Q: A tryptophan stands out at the binding site of this target, a luciferase-like domain-containing protein from Mycobacteriaceae. Here are the sequences.

Target: MSPELLRLSEQHITGSGETVLGPFAPAGGGQSYIDVARDLGASYFDIGDAWNAATPTQQLAANQHVLDIAISNRDTIRLSVPYYEIRPDTFTGAELRYIQEHGYRRIDDTTFVPQN

Starting minibinder: NRGDNDEDSDSLPAMRKALLRSVREQLRKAGHGEAFREAAREAIEDGREFIRLAGLEPDPEESREIIEEVKEVIAEEAAAQ

This is the structural model for those sequences.
């Protein structure tokens, strides 16, 4: 991943102990995960207009970087929608599987925490 | 606005389609000869990285399909030269 894309991916990491995942445009018209993260002062992934210039692999790599930092910091993972509203065939669905493979467990409809 | 014109931007099927479009565009930009062959090798590696990042490695059938689709795009563009 280029240094510029890496810098852009890190710009919204807050050090708060929380990272928000979820759909950008949820069905039913609720808040984006970005809006939820800003309300909480939590970390989130957003590279702005660079998303449209990035290839799909670059998009996923930049997003994975934020998720890996969240796991490394043992952040609480918050969801902007309940977990059962996230389809398995979405990137958010893949992220939930990823954190569970890395020792996270769900403690309520919108919250995952590191197991240890 | 991330994915500002595509309401399915978080969808893995939509991103897979976008991957194939990106591969085709890069092959066309590379032109002919060694530059094309280099771009083709890179496209296969890009597809493998996509599979890893999208969490698709545990599904060998879907992983195989994605790589075969990338190879089909490469073959189509090679024939168009």
């Amino acid at each position: 991943m280029s240094p510029e894309l890496l810098r852009l991916s890190e710009q919204h990491i807050t050090g708060s102990g929380e990272t928000v995942l979820g759909p950008f445009a949820p069905a039913g018209g609720g808040q984006s995960y970005i809006d939820v993260a800003r309300d909480l002062g939590a970390s989130y992934f957003d590279i702005g207009d660079a998303w449209n210039a990035a290839t799909p692999t670059q998009q996923l790599a930049a997003n994975q970087h934020v998720l890996d930092i969240a796991i490394s910091n043992r952040d609480t993972i918050r969801l902007s929608v309940p977990y059962y509203e996230i389809r398995p065939d979405t990137f958010t669905g893949a992220e939930l599987r990823y954190i569970q493979e890395h020792g996270y467990r769900r403690i309520d409809d919108t919250t995952f925490v590191p197991q240890n | 606005n991330r994915g500002d014109n595509d309401e399915d931007s978080d969808s893995l099927p939509a991103m897979r389609k976008a991957l194939l479009r990106s591969v085709r565009e890069q092959l066309r930009k590379a032109g002919h000869g060694e530059a094309f062959r280099e771009a083709a090798r890179e496209a296969i590696e890009d597809g493998r990285e996509f599979i890893r990042l999208a969490g698709l490695e545990p599904d060998p059938e879907e992983s195989r399909e994605i790589i075969e689709e990338v190879k089909e795009v490469i073959a189509e563009e090679a024939a168009a030269q």

What is the evidence?

A: Every structure and outcome here is computed, with no binding measurements involved. Each round compares one replacement in the binder with the reference, the best design so far.

Q: Binder R2, in helix 1, rests against target F24 and W51. Claim: R2P makes a better binder. Agree or disagree?

A: Disagree; it is predicted to bind worse. Proline touches target Y33, F45 and W51 but leaves F24. Its rigid ring and inability to donate hydrogen bonds may suit this spot poorly.

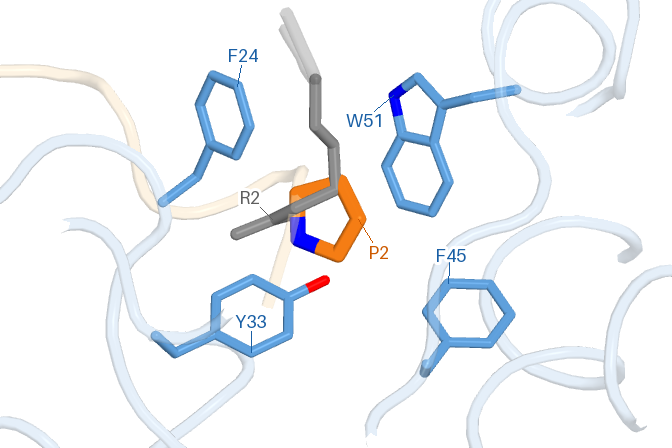
R2P with target F24, Y33, F45 and W51, showing the old side chain in gray, the new in orange and target residues in blue. The close-ups each come from a single predicted structure, whose polar contacts are dashed; the text goes by what most predictions agree on, which may be fewer bonds.

Q: Binder G47, in helix 3, has no lasting target contact. Does binding get worse or better with G47A?

A: Most likely neither, by the prediction. Alanine also stays clear of the target, and the reference stands.

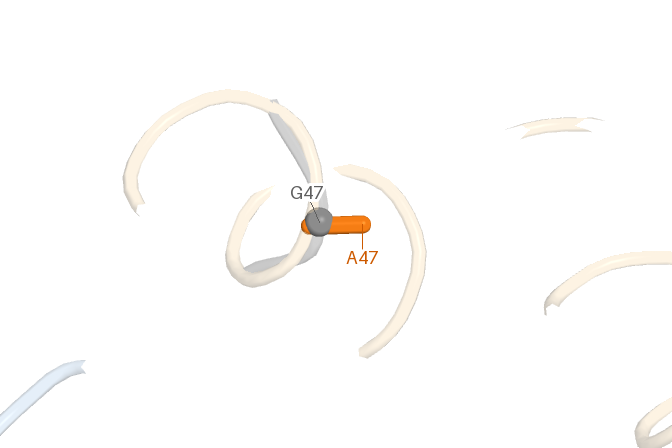
G47A, with no target residue near enough to draw.

Q: Binder L53, in helix 3, lies against target L60, A61 and Q64. Good or bad for binding: L53V?

A: Very bad, as modelled. The binder's placement becomes too uncertain to describe contacts. Valine is shorter and less comfortable in helices, so it may fail to cover this patch.

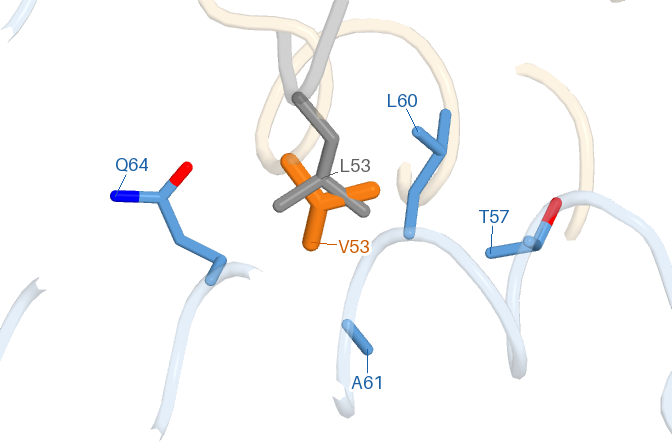
L53V with target T57, L60, A61 and Q64.

Q: Binder D10, in a loop, forms a backbone-to-backbone hydrogen bond with target F91. Does D10R improve or worsen binding?

A: It worsens predicted binding greatly. The bond disappears, and arginine only grazes target A25, D89, T90 and F91. Aspartate may help shape the loop for backbone pairing.

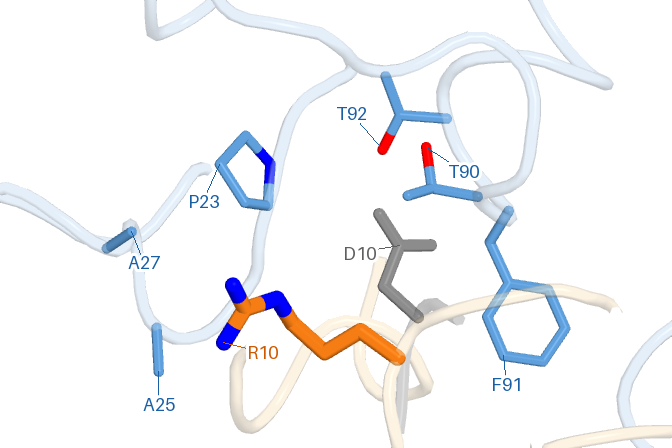
D10R with target P23, A25, A27, T90, F91 and T92.

Q: Binder F50, in helix 3, covers target P56 and L60. Tag F50N as better, worse or a tie.

A: Worse, by a wide computed margin. Asparagine hydrogen-bonds to target T57 but gives up both nonpolar contacts, apparently a poor exchange.

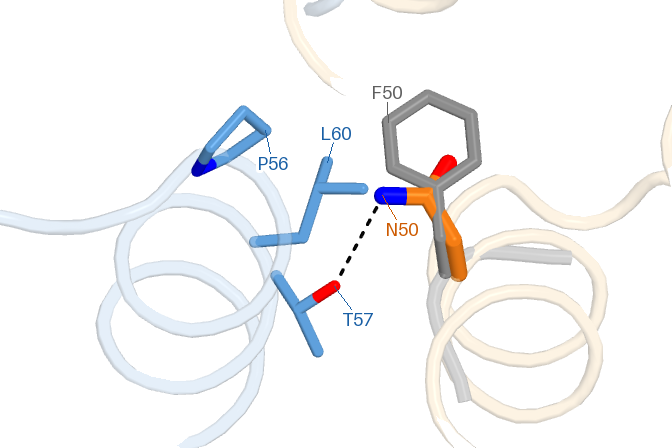
F50N with target P56, T57 and L60.

Q: Binder A43, also in helix 3, makes no consistent target contact. Is binding preserved with A43Q?

A: Preserved and improved, in the prediction, so A43Q enters the reference. Glutamine makes no consistent contact either, leaving the gain unexplained.

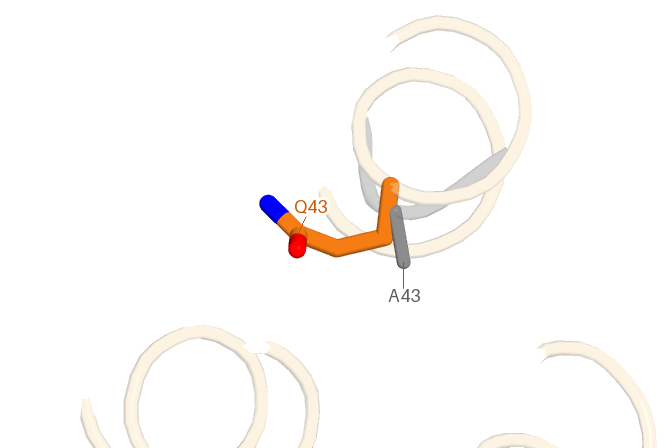
A43Q, with no target residue close enough to show.

Q: Binder S22, in helix 2, sits against target P56. Claim: S22G binds better than the reference. Agree or disagree?

A: Disagree; modelled binding is weaker. Glycine loses the P56 contact and may also loosen the helix.

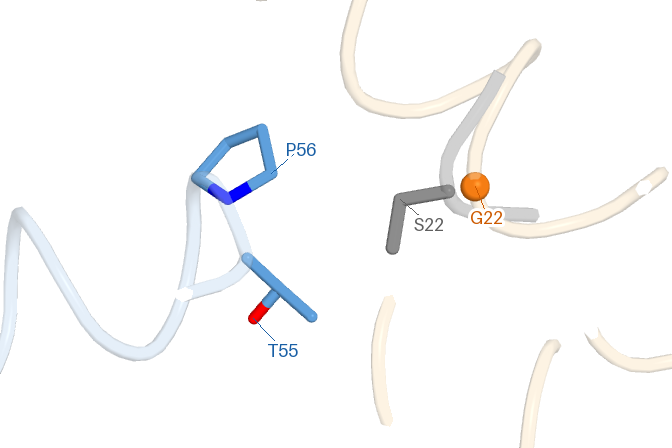
S22G with target T55 and P56.

Q: Does binding get worse or better if that serine beside target P56 takes the replacement S22L?

A: Much worse, the prediction says. Leucine meets target T55 instead, while binder N1 gains a hydrogen bond to target N63 and binder N5 touches target A25. Both replacements lose P56, suggesting that a small side chain fits there best.

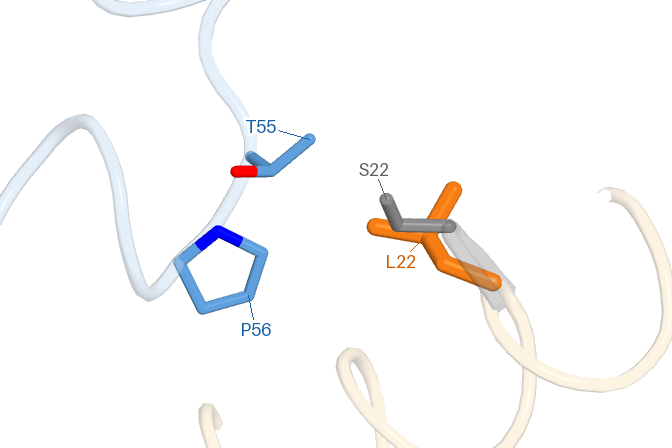
S22L with target T55 and P56.

Q: In the current reference, binder R2 touches target F24, F45 and W51 and forms a salt bridge with target D46. Good or bad: R2Q?

A: Good for predicted binding, and R2Q joins A43Q in the reference. Glutamine keeps target F45 and W51 and hydrogen-bonds to the backbone of target I47 and G48. Those bonds may outweigh the lost salt bridge and the contacts that binder N1 and D4 give up with target T92, P23 and A25.

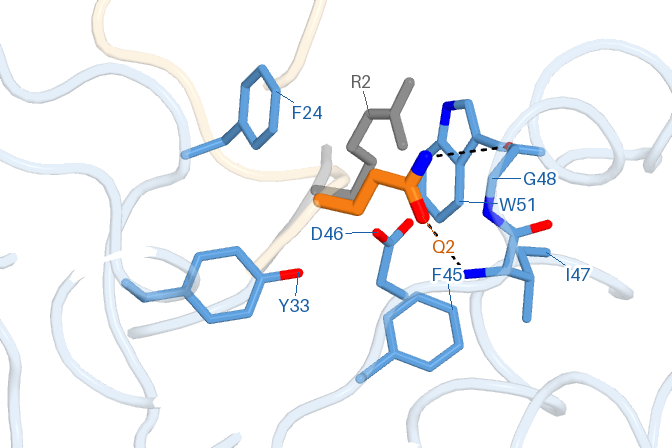
R2Q with target F24, Y33, F45, D46, I47, G48 and W51.

Q: Binder R52, in helix 3, just brushes target Q64. Does R52Q improve or worsen binding?

A: It worsens computed binding sharply. Glutamine holds no target contact, though binder D4 gains a backbone bond to target A25. Losing so light a touch hardly explains the drop; arginine's charge may matter.

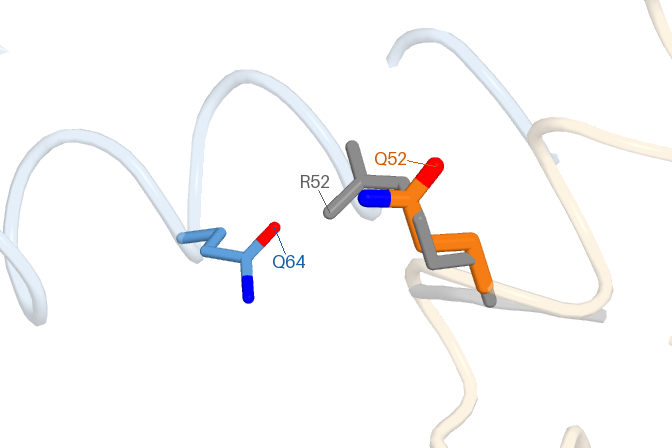
R52Q with target Q64.

Q: Binder D4, in helix 1, skims target F24 and A25. Tag D4Y as better, worse or a tie.

A: A predicted tie, so the reference stays. Tyrosine settles against target F24, and the backbone of binder D46 gains a hydrogen bond to target T57. Extra contacts evidently need not bring a gain.

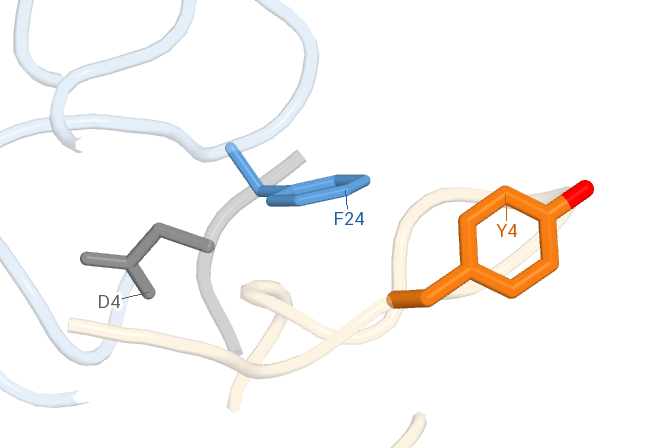
D4Y with target F24.

Q: Binder F50 still lies over target P56 and L60. Is binding preserved with F50W?

A: Preserved and improved, as modelled, and F50W is carried forward. Tryptophan keeps both contacts and adds target T57. Binder Q2 also picks up target D46, and binder L12 picks up target F91. The larger ring probably covers the target helix more fully.

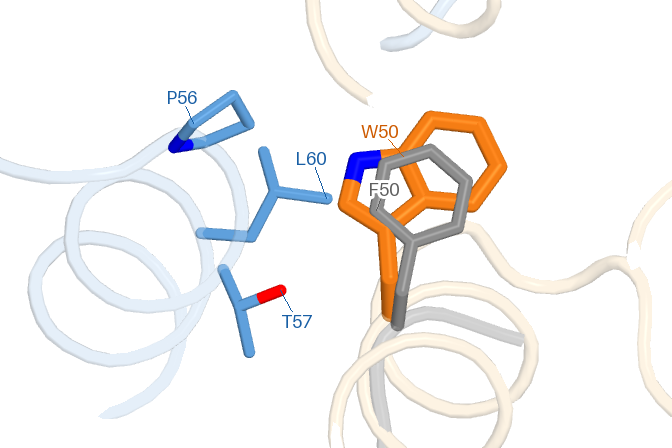
F50W with target P56, T57 and L60.

Q: Binder A54, in helix 3, lightly touches target L60, F91 and A94. Claim: A54G binds better. Agree or disagree?

A: Disagree; it is expected to bind far worse. Glycine still grazes L60 and A94 but loses F91. Binder N1 and D4 gain backbone bonds, while binder Q2, D10 and M15 lose contacts with target D46, F91 and L60, respectively. Alanine's methyl group may steady the helix and the surrounding packing.

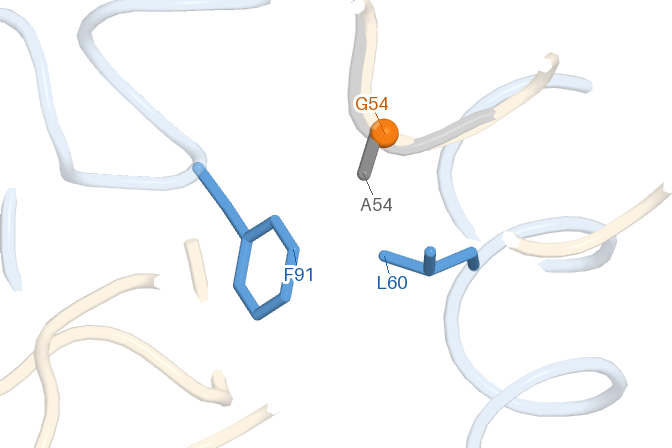
A54G with target L60 and F91.

Q: Binder W50 spans target P56, T57 and L60. Does binding get worse or better with W50Y?

A: Worse, according to the prediction. Tyrosine keeps P56 and L60 but misses T57, although binder N1 gains hydrogen bonds to target N63 and T92. Like phenylalanine, it probably offers too little ring surface to match tryptophan.

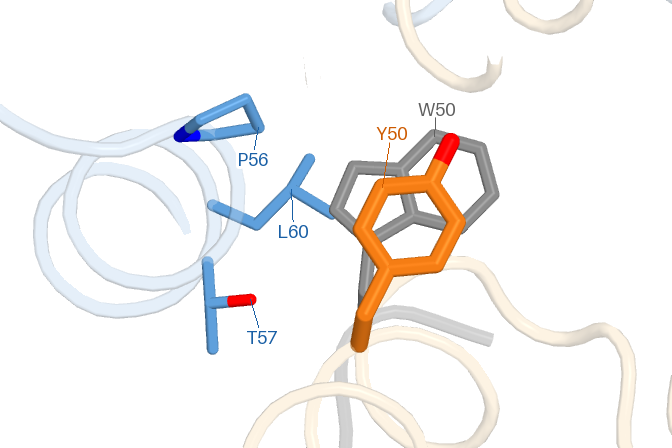
W50Y with target P56, T57 and L60.

Q: Binder S11, in the loop, makes glancing contact with target R87, D89 and T90. Good or bad: S11T?

A: Very bad for computed binding. Threonine brushes only R87 and D89, while binder L12 loses target T90 and binder M15 loses target L60. The added branch may displace the loop and the start of helix 2.

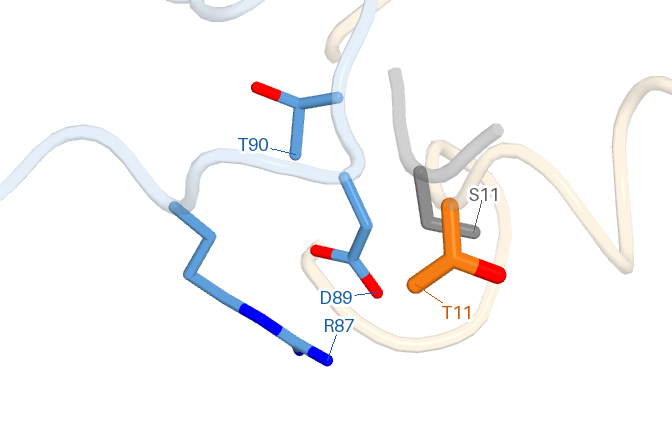
S11T with target R87, D89 and T90.

Q: Binder L12, in helix 2, nestles against target D89, T90 and F91, with a backbone-to-backbone bond to D89. Does L12R improve or worsen binding?

A: It worsens predicted binding severely. Arginine trades all of that for contact with target R87. Binder D10 loses its bond to target F91 and binder W50 loses target T57, though binder N1 and D4 gain contacts. A long, charged side chain seems unable to take leucine's nonpolar seat.

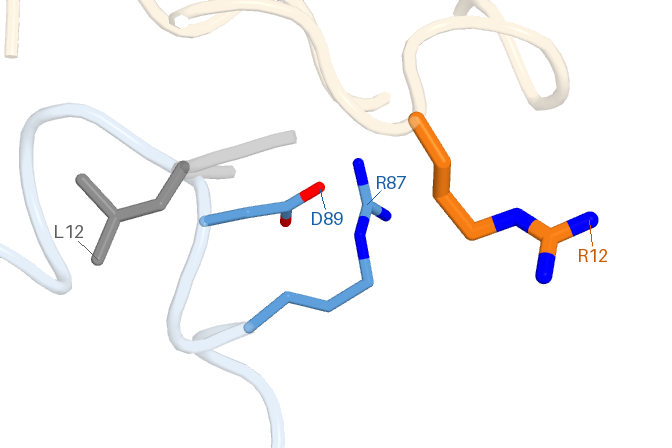
L12R with target R87 and D89.

Q: Binder G3, in helix 1, is in faint contact with target F24. Tag G3F as better, worse or a tie.

A: Worse, as computed. Phenylalanine reaches target W51, Q59, L60 and F91, so the contacts alone do not explain the decline. Making room for the ring may shift the binder unfavorably.

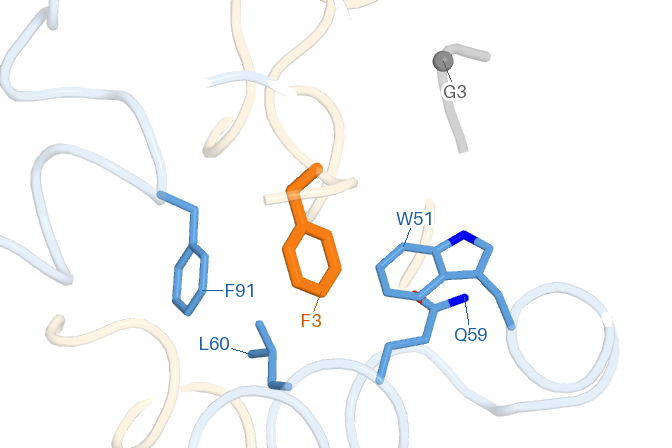
G3F with target W51, Q59, L60 and F91.

Q: Which design comes out best overall?

A: The one carrying R2Q, A43Q and F50W. It is predicted to bind far better than the start, with a confidently modelled interface.

Final sequence: NQGDNDEDSDSLPAMRKALLRSVREQLRKAGHGEAFREAAREQIEDGREWIRLAGLEPDPEESREIIEEVKEVIAEEAAAQ

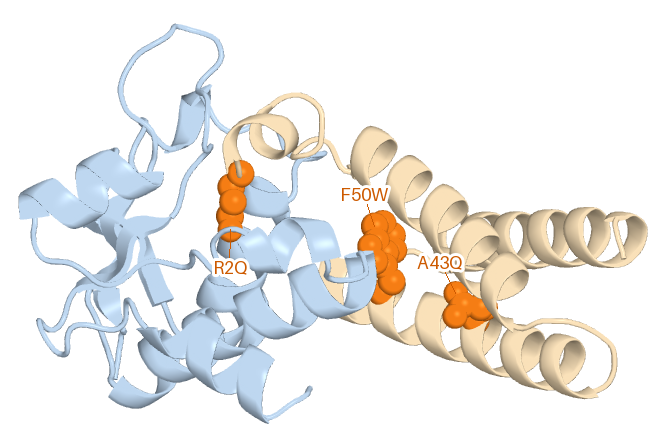
The final complex, with the target pale blue, the binder pale orange and the side chains that differ from the start as orange spheres.

Q: What does this target want from a binder?

A: The predictions favor nonpolar cover for the target helix running from P56 to Q64. Binder position 50 does best with tryptophan across P56, T57 and L60, and position 53 with leucine against L60, A61 and Q64. Binder M15 adds packing on target L60 and F91, while binder D46 and E49 meet target T57.

Along target D89 to T92, they favor backbone pairing from binder D10 and L12, with serine between them and the leucine packed against the target. Beside target W51, they favor glutamine at binder position 2, which in the final model hydrogen-bonds to target D46. Binder Q43 and R52 are also preferred, for reasons the contacts leave open.

They disfavor added bulk at binder positions 3, 11 and 22, glycine at 22 and 54, proline at 2, arginine at 10 and 12, and smaller side chains at 50 and 53.